# Designing a two-helix minibinder against a histidine phosphatase family protein

The target is a histidine phosphatase family protein from Gammaproteobacteria, and the sequence used here may be a single domain of it. Enzymes of this family use an active-site histidine to take up phosphate from their substrates.

Target sequence: MPHMLTGLLLLIALAQGGIAQAAEHAATPDAALTVFLVRHGEKTDDSDNPPLSAAGQGRARLLAQMLRSAGIQQVHSSDFLRTHNTAAPTAIMLGQTIETYDVDDLPALARQLQQSGGRHLVVGHSDTTPELVDLLGGTAGQPIDEAGEYDRLYIVTVNHEGAAVTTLLRYGEPFLP

The binder is a minibinder of 63 residues, with two helices joined by a loop.

Starting design: MRSKERAERAYEVLLEQRLYFLKKNKEKYEEDEGDMEKFEKLEKYELKLLKEIYEEFIYEDDE

Predicted complex (target, then binder):
Amino acid sequence: MPHMLTGLLLLIALAQGGIAQAAEHAATPDAALTVFLVRHGEKTDDSDNPPLSAAGQGRARLLAQMLRSAGIQQVHSSDFLRTHNTAAPTAIMLGQTIETYDVDDLPALARQLQQSGGRHLVVGHSDTTPELVDLLGGTAGQPIDEAGEYDRLYIVTVNHEGAAVTTLLRYGEPFLP
Amino acid sequence: MRSKERAERAYEVLLEQRLYFLKKNKEKYEEDEGDMEKFEKLEKYELKLLKEIYEEFIYEDDE
């Protein structure tokens, strides 16, 4: 490195302009974390481990089409038929396996995602999905309506400093309160 | 070419996971006094559906 880089680095640190930001990002191979979070699709009934209904299966396929170019590197599901079925079209389309996570230890999943970095899909439930958004430093907003709300797609982007931005999209058949 | 191979591997792993879920779910469904004949028909339908998702992907000319 030439001697002029020492002086330039000092100037960059003081200015904190575009040059300092560019040099810092180039010198630190930090993978921003992006997590796509959804509740499982529509289910057939309110039993303990119901499968997806036909509507839920259609929602899962639509989700895969929406996410096909999102650069997802790992797909996660809780240990239930409905969440696994919601994740499966995306996992198959992307050639990925599904990692199972423990709904009773969401802080462990949040730590795993933060340590891994990169781009992830997480399929959860009406209670766990907003909780994980909050654990990642995002803003989940209002509770998910357990009875009928299946259309939220959260996108949480976390920078290398841990600051998070939450985007909430709606997809497929809309929830009409 | 490589997409097809990865999708096939993903399908095989997902099928294995689904069979594990179905085994666990059968025990819980019996505990909940569910109709086992109805459950078994739904099980077979879901396994077929997983295969159909895979087959739709391998026949897509997606680049």

Every structure and every binding outcome described here comes from computational prediction, not from a laboratory measurement. The starting design is rich in glutamate and lysine, with leucines, tyrosines and phenylalanines spaced between them. The model does not settle on a trustworthy placement for it against the target, so its contacts cannot be read residue by residue. It serves as the first current lead. Each mutant below is compared with the current lead of its moment, and replaces it only when it ranks higher.

Mutant 1. The edits are R6L/E46M, one in each helix of the binder. This mutant ranks lower than the starting design, which remains the current lead. Both edits replace a charged side chain with a hydrophobic one, R6 losing a positive charge and E46 a negative one. Neither the old nor the new binder has a reliable placement, so no contact accounts for the drop, and the two edits cannot be separated.

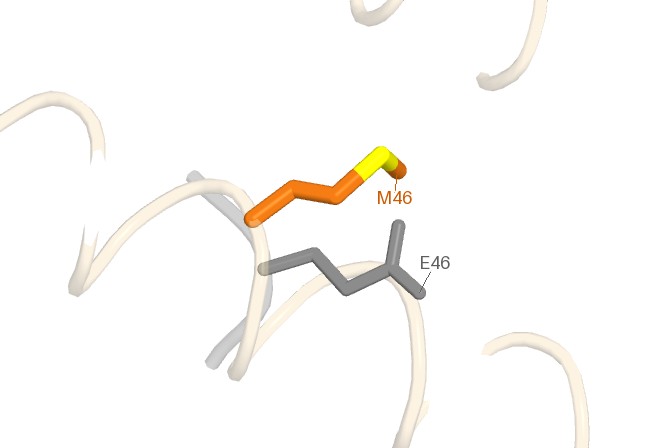
Close-up of the E46M edit, with the old side chain in gray and the new one in orange; no target residue is close enough to be drawn in blue. These views use one predicted model apiece and draw its polar contacts as dashes; some don't hold up in repeat predictions, and the text doesn't count them.

Mutant 2. The edits are E46R/Y54F, both in the binder's second helix. The pair is predicted to be deleterious, and the starting design stays the current lead. E46R reverses a charge, while Y54F removes only a hydroxyl and keeps the aromatic ring. The charge reversal is the more drastic change, but with the binding position still unresolved the model offers no contacts to support blaming it.

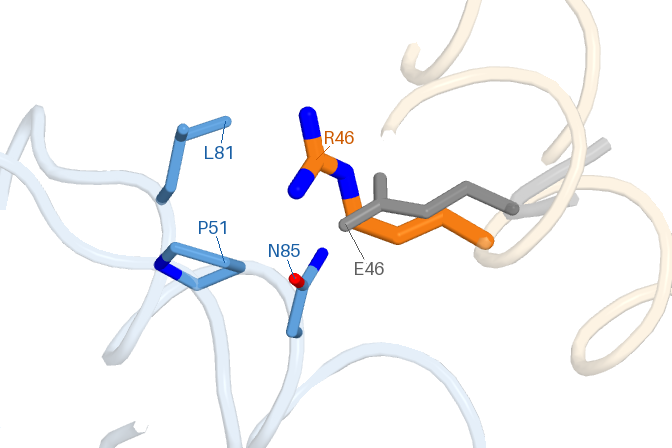
Close-up of the E46R edit, with target residues P51, L81 and N85.

Mutant 3. The edit is E60K, near the end of the second helix. It is predicted to be neutral, and the current lead does not change. Lysine turns a negative charge into a positive one, a substantial change in chemistry. That it makes no clear difference hints that this position carries little of the predicted binding, although no dependable contacts are available to confirm it.

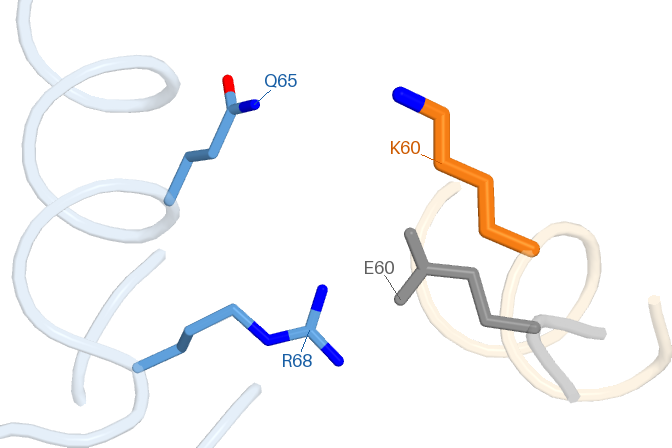
Close-up of the E60K edit, with target residues Q65 and R68.

Mutant 4. The edits are Y11W/N25F, both in the first helix. The mutant ranks level with the current lead, so the starting design is kept. Y11W exchanges one aromatic side chain for a larger one, and N25F exchanges a small polar side chain for a bulky hydrophobic one. The contacts remain uncertain before and after. An even result could also hide two small effects that cancel.

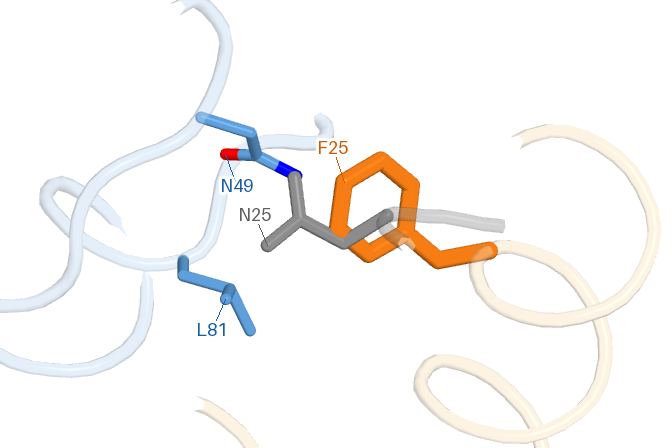
Close-up of the N25F edit, with target residues N49 and L81.

Mutant 5. The edits are Q17L/F57T, the first in helix 1 and the second in helix 2. The modelled interaction gets weaker, and the current lead stands. Q17L gives up a polar side chain for a hydrophobic one; F57T does roughly the reverse, trading a large aromatic ring for a small, partly polar side chain. Either loss could matter, but without a settled binding position the model cannot say which does.

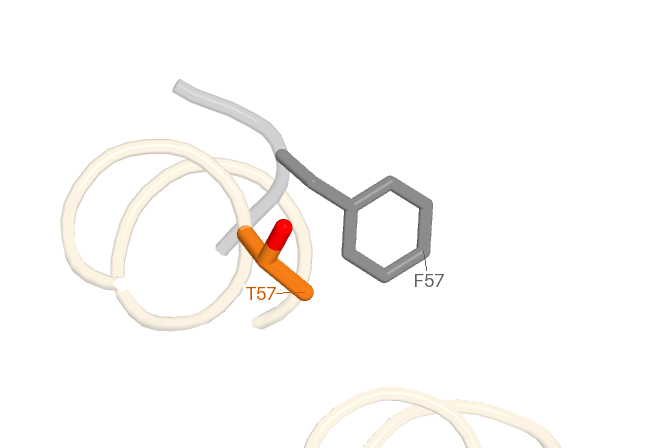
Close-up of the F57T edit; no target residue is close enough to be drawn.

Mutant 6. The edits are R18Y/Y54S, again one in each helix. Together they are predicted to be neutral, leaving the starting design in place. R18Y removes a positive charge and adds an aromatic ring, while Y54S removes a ring and leaves a small polar side chain. These are large changes for so little effect, and the unresolved interface gives no explanation.

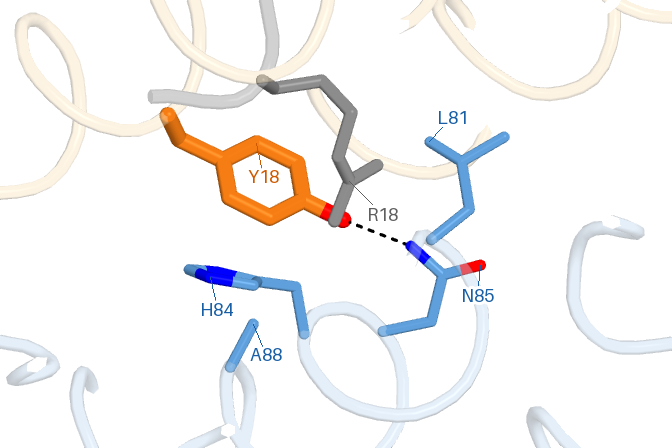
Close-up of the R18Y edit, with target residues L81, H84, N85 and A88.

Mutant 7. The edit is L49N, in the middle of the second helix. This mutant ranks higher and becomes the current lead. The model now places the binder well enough for contacts to be read, and N49 of the binder lies at the margin of the target's Q57 and R61, touching both only lightly. Since both neighbors are polar, a polar asparagine probably suits the spot better than a greasy leucine. The contact is slight, however, and does not by itself explain the gain.

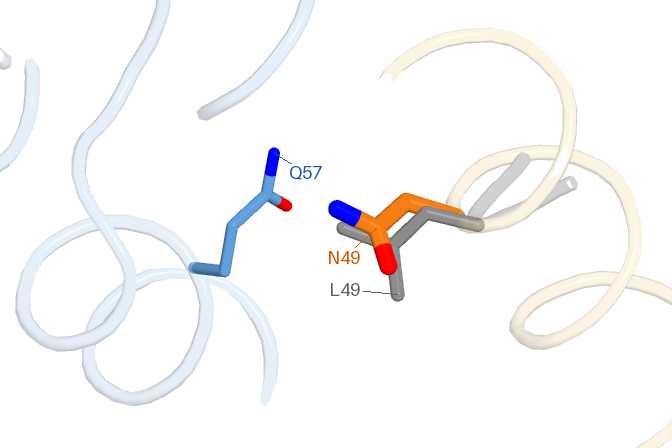
Close-up of the L49N edit, with target residue Q57.

Mutant 8. The edit is Y54W, in the second helix, made on the lead that carries N49. It is predicted to be neutral and is not carried forward. In the current lead, Y54 rests against the target's I92; in the mutant, W54 only grazes it. The bigger aromatic ring therefore brings no extra contact with this hydrophobic neighbor, and the loss of contact has no visible cost.

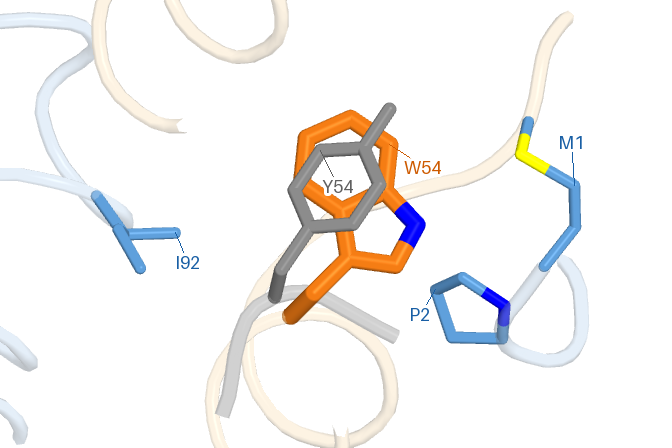
Close-up of the Y54W edit, with target residues M1, P2 and I92.

Mutant 9. The edit is E46Y, this time alone in the second helix. The mutant ranks lower, so E46 is retained. In the current lead, E46 lies against the target's L81 and hydrogen-bonds to N85. Y46 still touches both residues and hydrogen-bonds to the backbone of L81, but the bond to N85 is gone. So is a second hydrogen bond to N85, made by the binder's R18. The likely reason for the weaker prediction is this loss of polar pairing at N85, which the tyrosine's added contact does not make up.

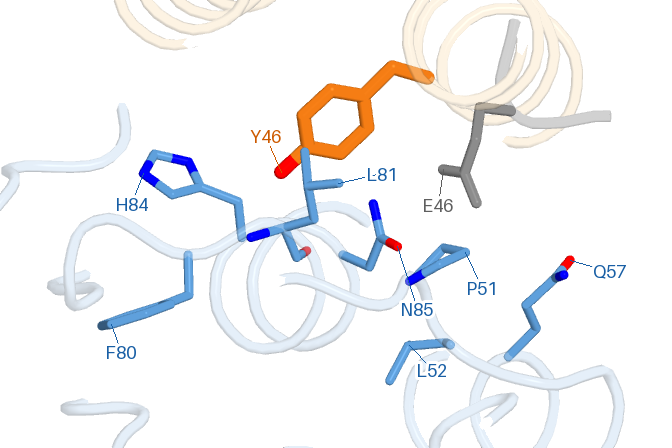
Close-up of the E46Y edit, with target residues P51, L52, Q57, F80, L81, H84 and N85.

Mutant 10. The edits are A7I/F57M, one in each helix. The modelled interaction gets much stronger, and this mutant is the new current lead. A7 lightly touches the target's I92 and G95; I7 lightly touches those two and M93. F57 packs against P89 and M93, while M57 covers P89, I92 and M93. Both edits thus add hydrophobic contact with a hydrophobic part of the target, a plausible source of the gain. The binder's N49 also picks up a hydrogen bond to R61. The two edits were never tried apart, so neither can claim the improvement.

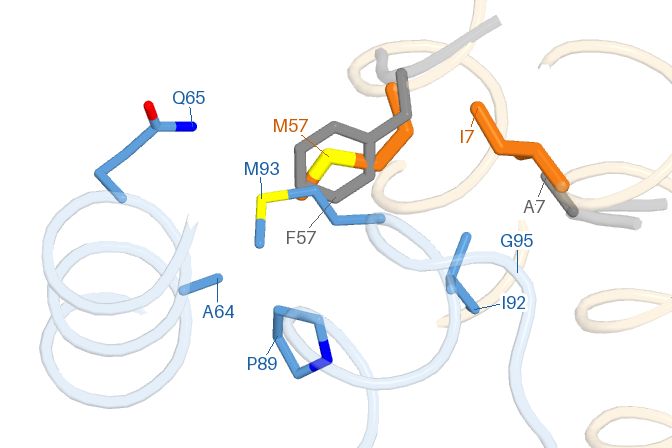
Close-up of the A7I and F57M edits, with target residues A64, Q65, P89, I92, M93 and G95.

Mutant 11. The edit is E56R, in the second helix. It ranks about the same as the current lead and is set aside. E56 forms a salt bridge with the target's R61; R56 stays against that residue but now puts two positive charges near each other. The binder also loses a salt bridge from K28 to the target's D48 and the hydrogen bond from N49 to R61, while its L42 gains contact with L81. On charge alone a penalty would be expected, so the contacts do not explain the even result.

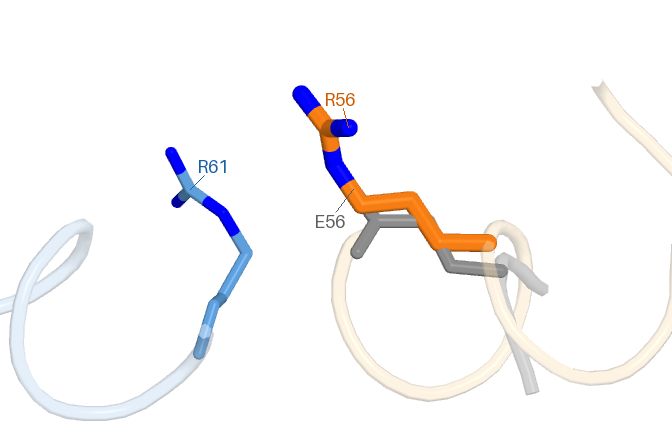
Close-up of the E56R edit, with target residue R61.

Mutant 12. The edit is R2A, in the loop before the first helix. It is predicted to be beneficial, and the mutant takes over as the current lead. R2 has no steady contact with the target. A2 packs against L94, and its backbone hydrogen-bonds with the backbone of M93. Nearby, the binder's M1 now packs on M93 and R6 hydrogen-bonds to the backbone of G95. A small, uncharged residue may simply fit better beside these hydrophobic neighbors than a long, charged one. The gain comes despite lost contacts elsewhere, including the one between the binder's F21 and the target's F80.

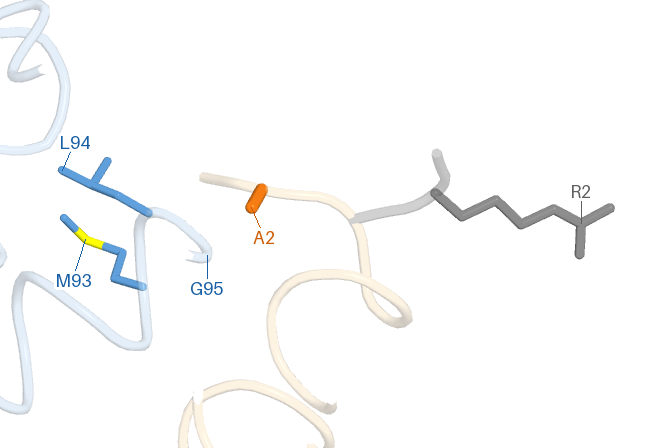
Close-up of the R2A edit, with target residues M93, L94 and G95.

Mutant 13. The edits are F21I/K24R, one turn apart in the first helix. The pair ranks higher and becomes the current lead. F21 packs against the target's D79, L81 and H84; I21 keeps L81 and H84 but leaves D79. K24 and R24 both form a salt bridge with D79. One possible reason for the gain is that the aliphatic isoleucine is enough for L81 and H84, while arginine preserves the charge pairing. The contact changes are small, and the share owed to each edit is unknown.

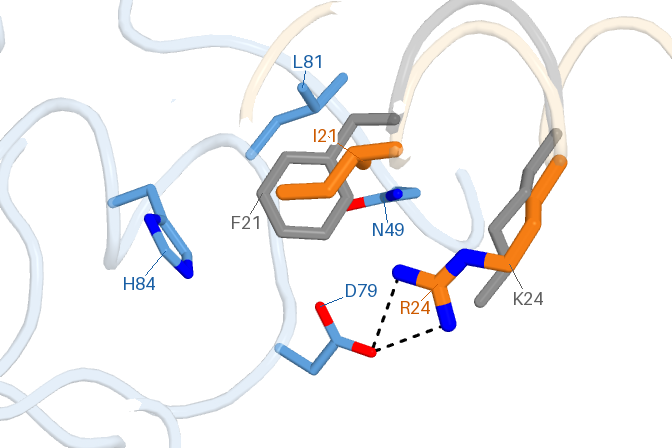
Close-up of the F21I and K24R edits, with target residues N49, D79, L81 and H84.

Mutant 14. The edit is I53V, in the second helix. It is predicted to be neutral, and I53 stays. I53 packs against the target's P89 and I92, whereas the slightly smaller V53 reaches only P89. Both side chains are hydrophobic, which may be why the change is tolerated.

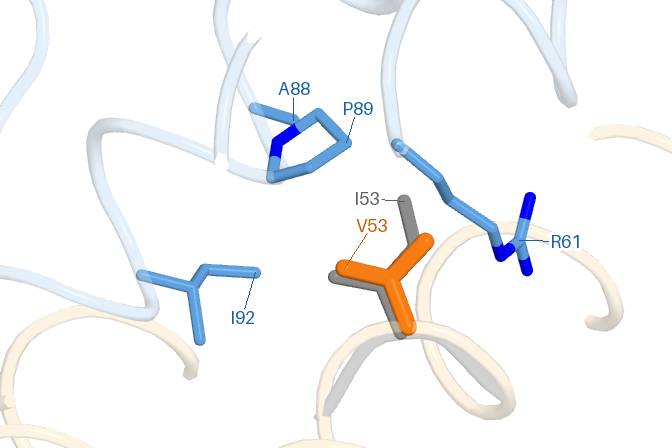
Close-up of the I53V edit, with target residues R61, A88, P89 and I92.

Mutant 15. The edits are L14S/K51Y, in the first and second helices. The mutant ranks level with the current lead, which is kept. L14 packs against the target's A88, I92, T97 and I98; the small, polar S14 only brushes A88, I92 and I98. Position 51 has no steady target contact with either side chain. Elsewhere the binder's Y11 gains contact with I92, and Q17 and R18 with H84, while A10 loses Q96 and M57 loses I92. The new contacts may offset the loss at position 14, but the model does not prove it.

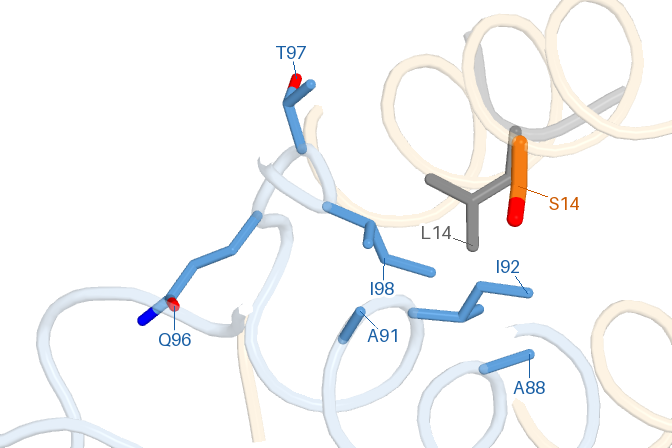
Close-up of the L14S edit, with target residues A88, A91, I92, Q96, T97 and I98.

Mutant 16. The edit is E52Q, in the second helix. No clear change is predicted, and E52 remains. The glutamate barely reaches the target's R61, and the glutamine does the same. Removing the negative charge probably matters little because the contact is so slight to begin with.

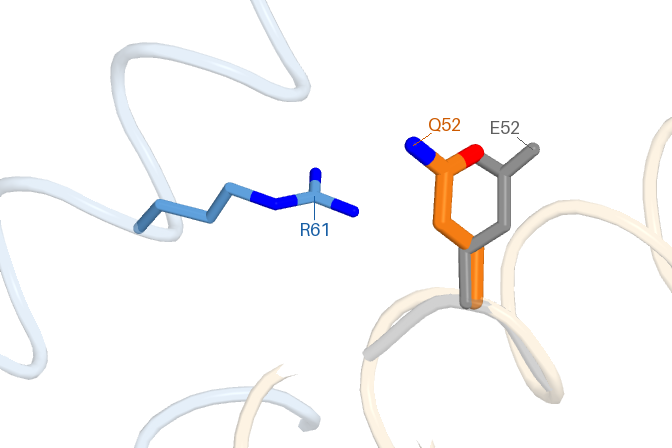
Close-up of the E52Q edit, with target residue R61.

Mutant 17. The edit is R18S, in the first helix. It is predicted to be deleterious, so the current lead keeps R18. The arginine hydrogen-bonds to the target's N85; the much shorter serine loses that bond and only skims H84. The binder's L14 and Q17 gain contact with H84, but E46 no longer packs on L81. Losing the bond to N85 is the likeliest reason for the weaker prediction.

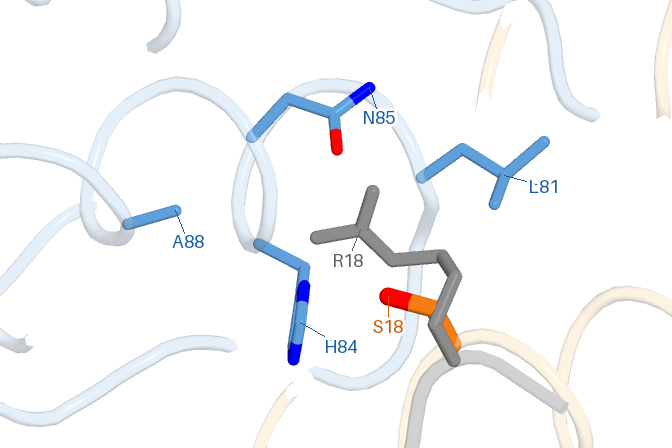
Close-up of the R18S edit, with target residues L81, H84, N85 and A88.

Mutant 18. The edit is N25M, in the first helix. It ranks about the same as the current lead and is not adopted. The binder's N25 lightly touches the target's N49 and L81, and the longer, hydrophobic M25 packs more fully on both. Against that, the binder's L42 loses L81 and its N49 loses a hydrogen bond to Q57. These losses may cancel the local gain.

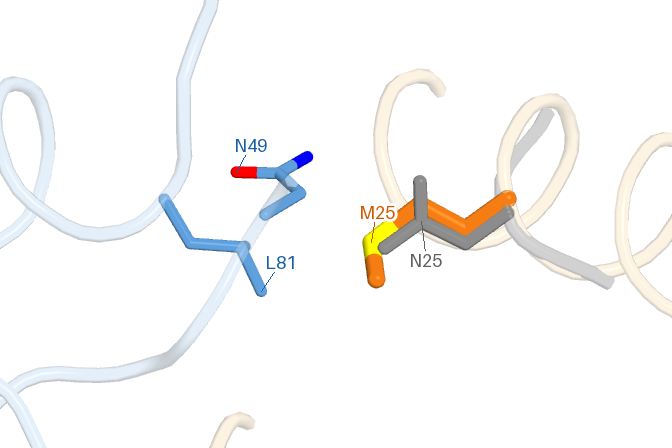
Close-up of the N25M edit, with target residues N49 and L81.

The best design overall is therefore the product of mutant 13. It carries R2A, A7I, F21I, K24R, L49N and F57M, and is predicted to bind far better than the starting design, with a confidently modelled interface.

Final design: MASKERIERAYEVLLEQRLYILKRNKEKYEEDEGDMEKFEKLEKYELKNLKEIYEEMIYEDDE

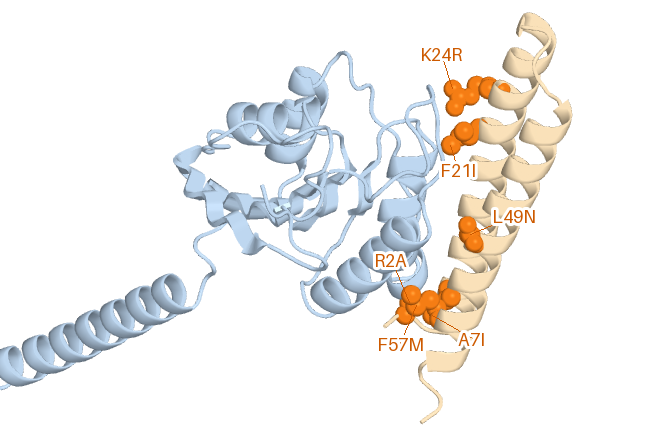
The whole final complex, with the target in pale blue, the binder in pale orange, and the side chains that differ from the start as orange spheres.

What does this target want from a binder? The predictions favor hydrophobic side chains over the target's P89, I92 and M93. In the final design, I7, I53 and M57 of the binder cover this patch, and L14 extends it to A88, T97 and I98. Methionine at 57 belongs to the most successful pair, and threonine there to a losing one, though both edits had partners. Some trimming is tolerated: valine serves at 53, and serine at 14 is neutral alongside K51Y.

Around the target's N85, the predictions favor polar and charged partners. E46 and R18 of the binder both hydrogen-bond to it. Tyrosine at 46 is unfavorable on its own, and methionine and arginine there appear only in losing pairs. Serine at 18 is also unfavorable; tyrosine at 18 was neutral in a pair, but before the binding position was resolved, so that result says less. Next to this site, I21 supplies hydrophobic contact to L81 and H84, and a positive charge at 24 pairs with D79.

At the start of the binder, a small residue at position 2 is favored beside M93 and L94, while R6 bonds to the backbone of G95. At 49, polar asparagine is favored over leucine near Q57 and R61. Positions 25, 52, 56 and 60 look permissive, even to changes of charge at the last three, so they offer little predicted return.

The choices to avoid, on these predictions, are giving up the polar pairing at N85, placing a long charged side chain at position 2, and putting leucine at 49. Adding bulk for its own sake is no remedy either: tryptophan at 54 and methionine at 25 bring no predicted gain.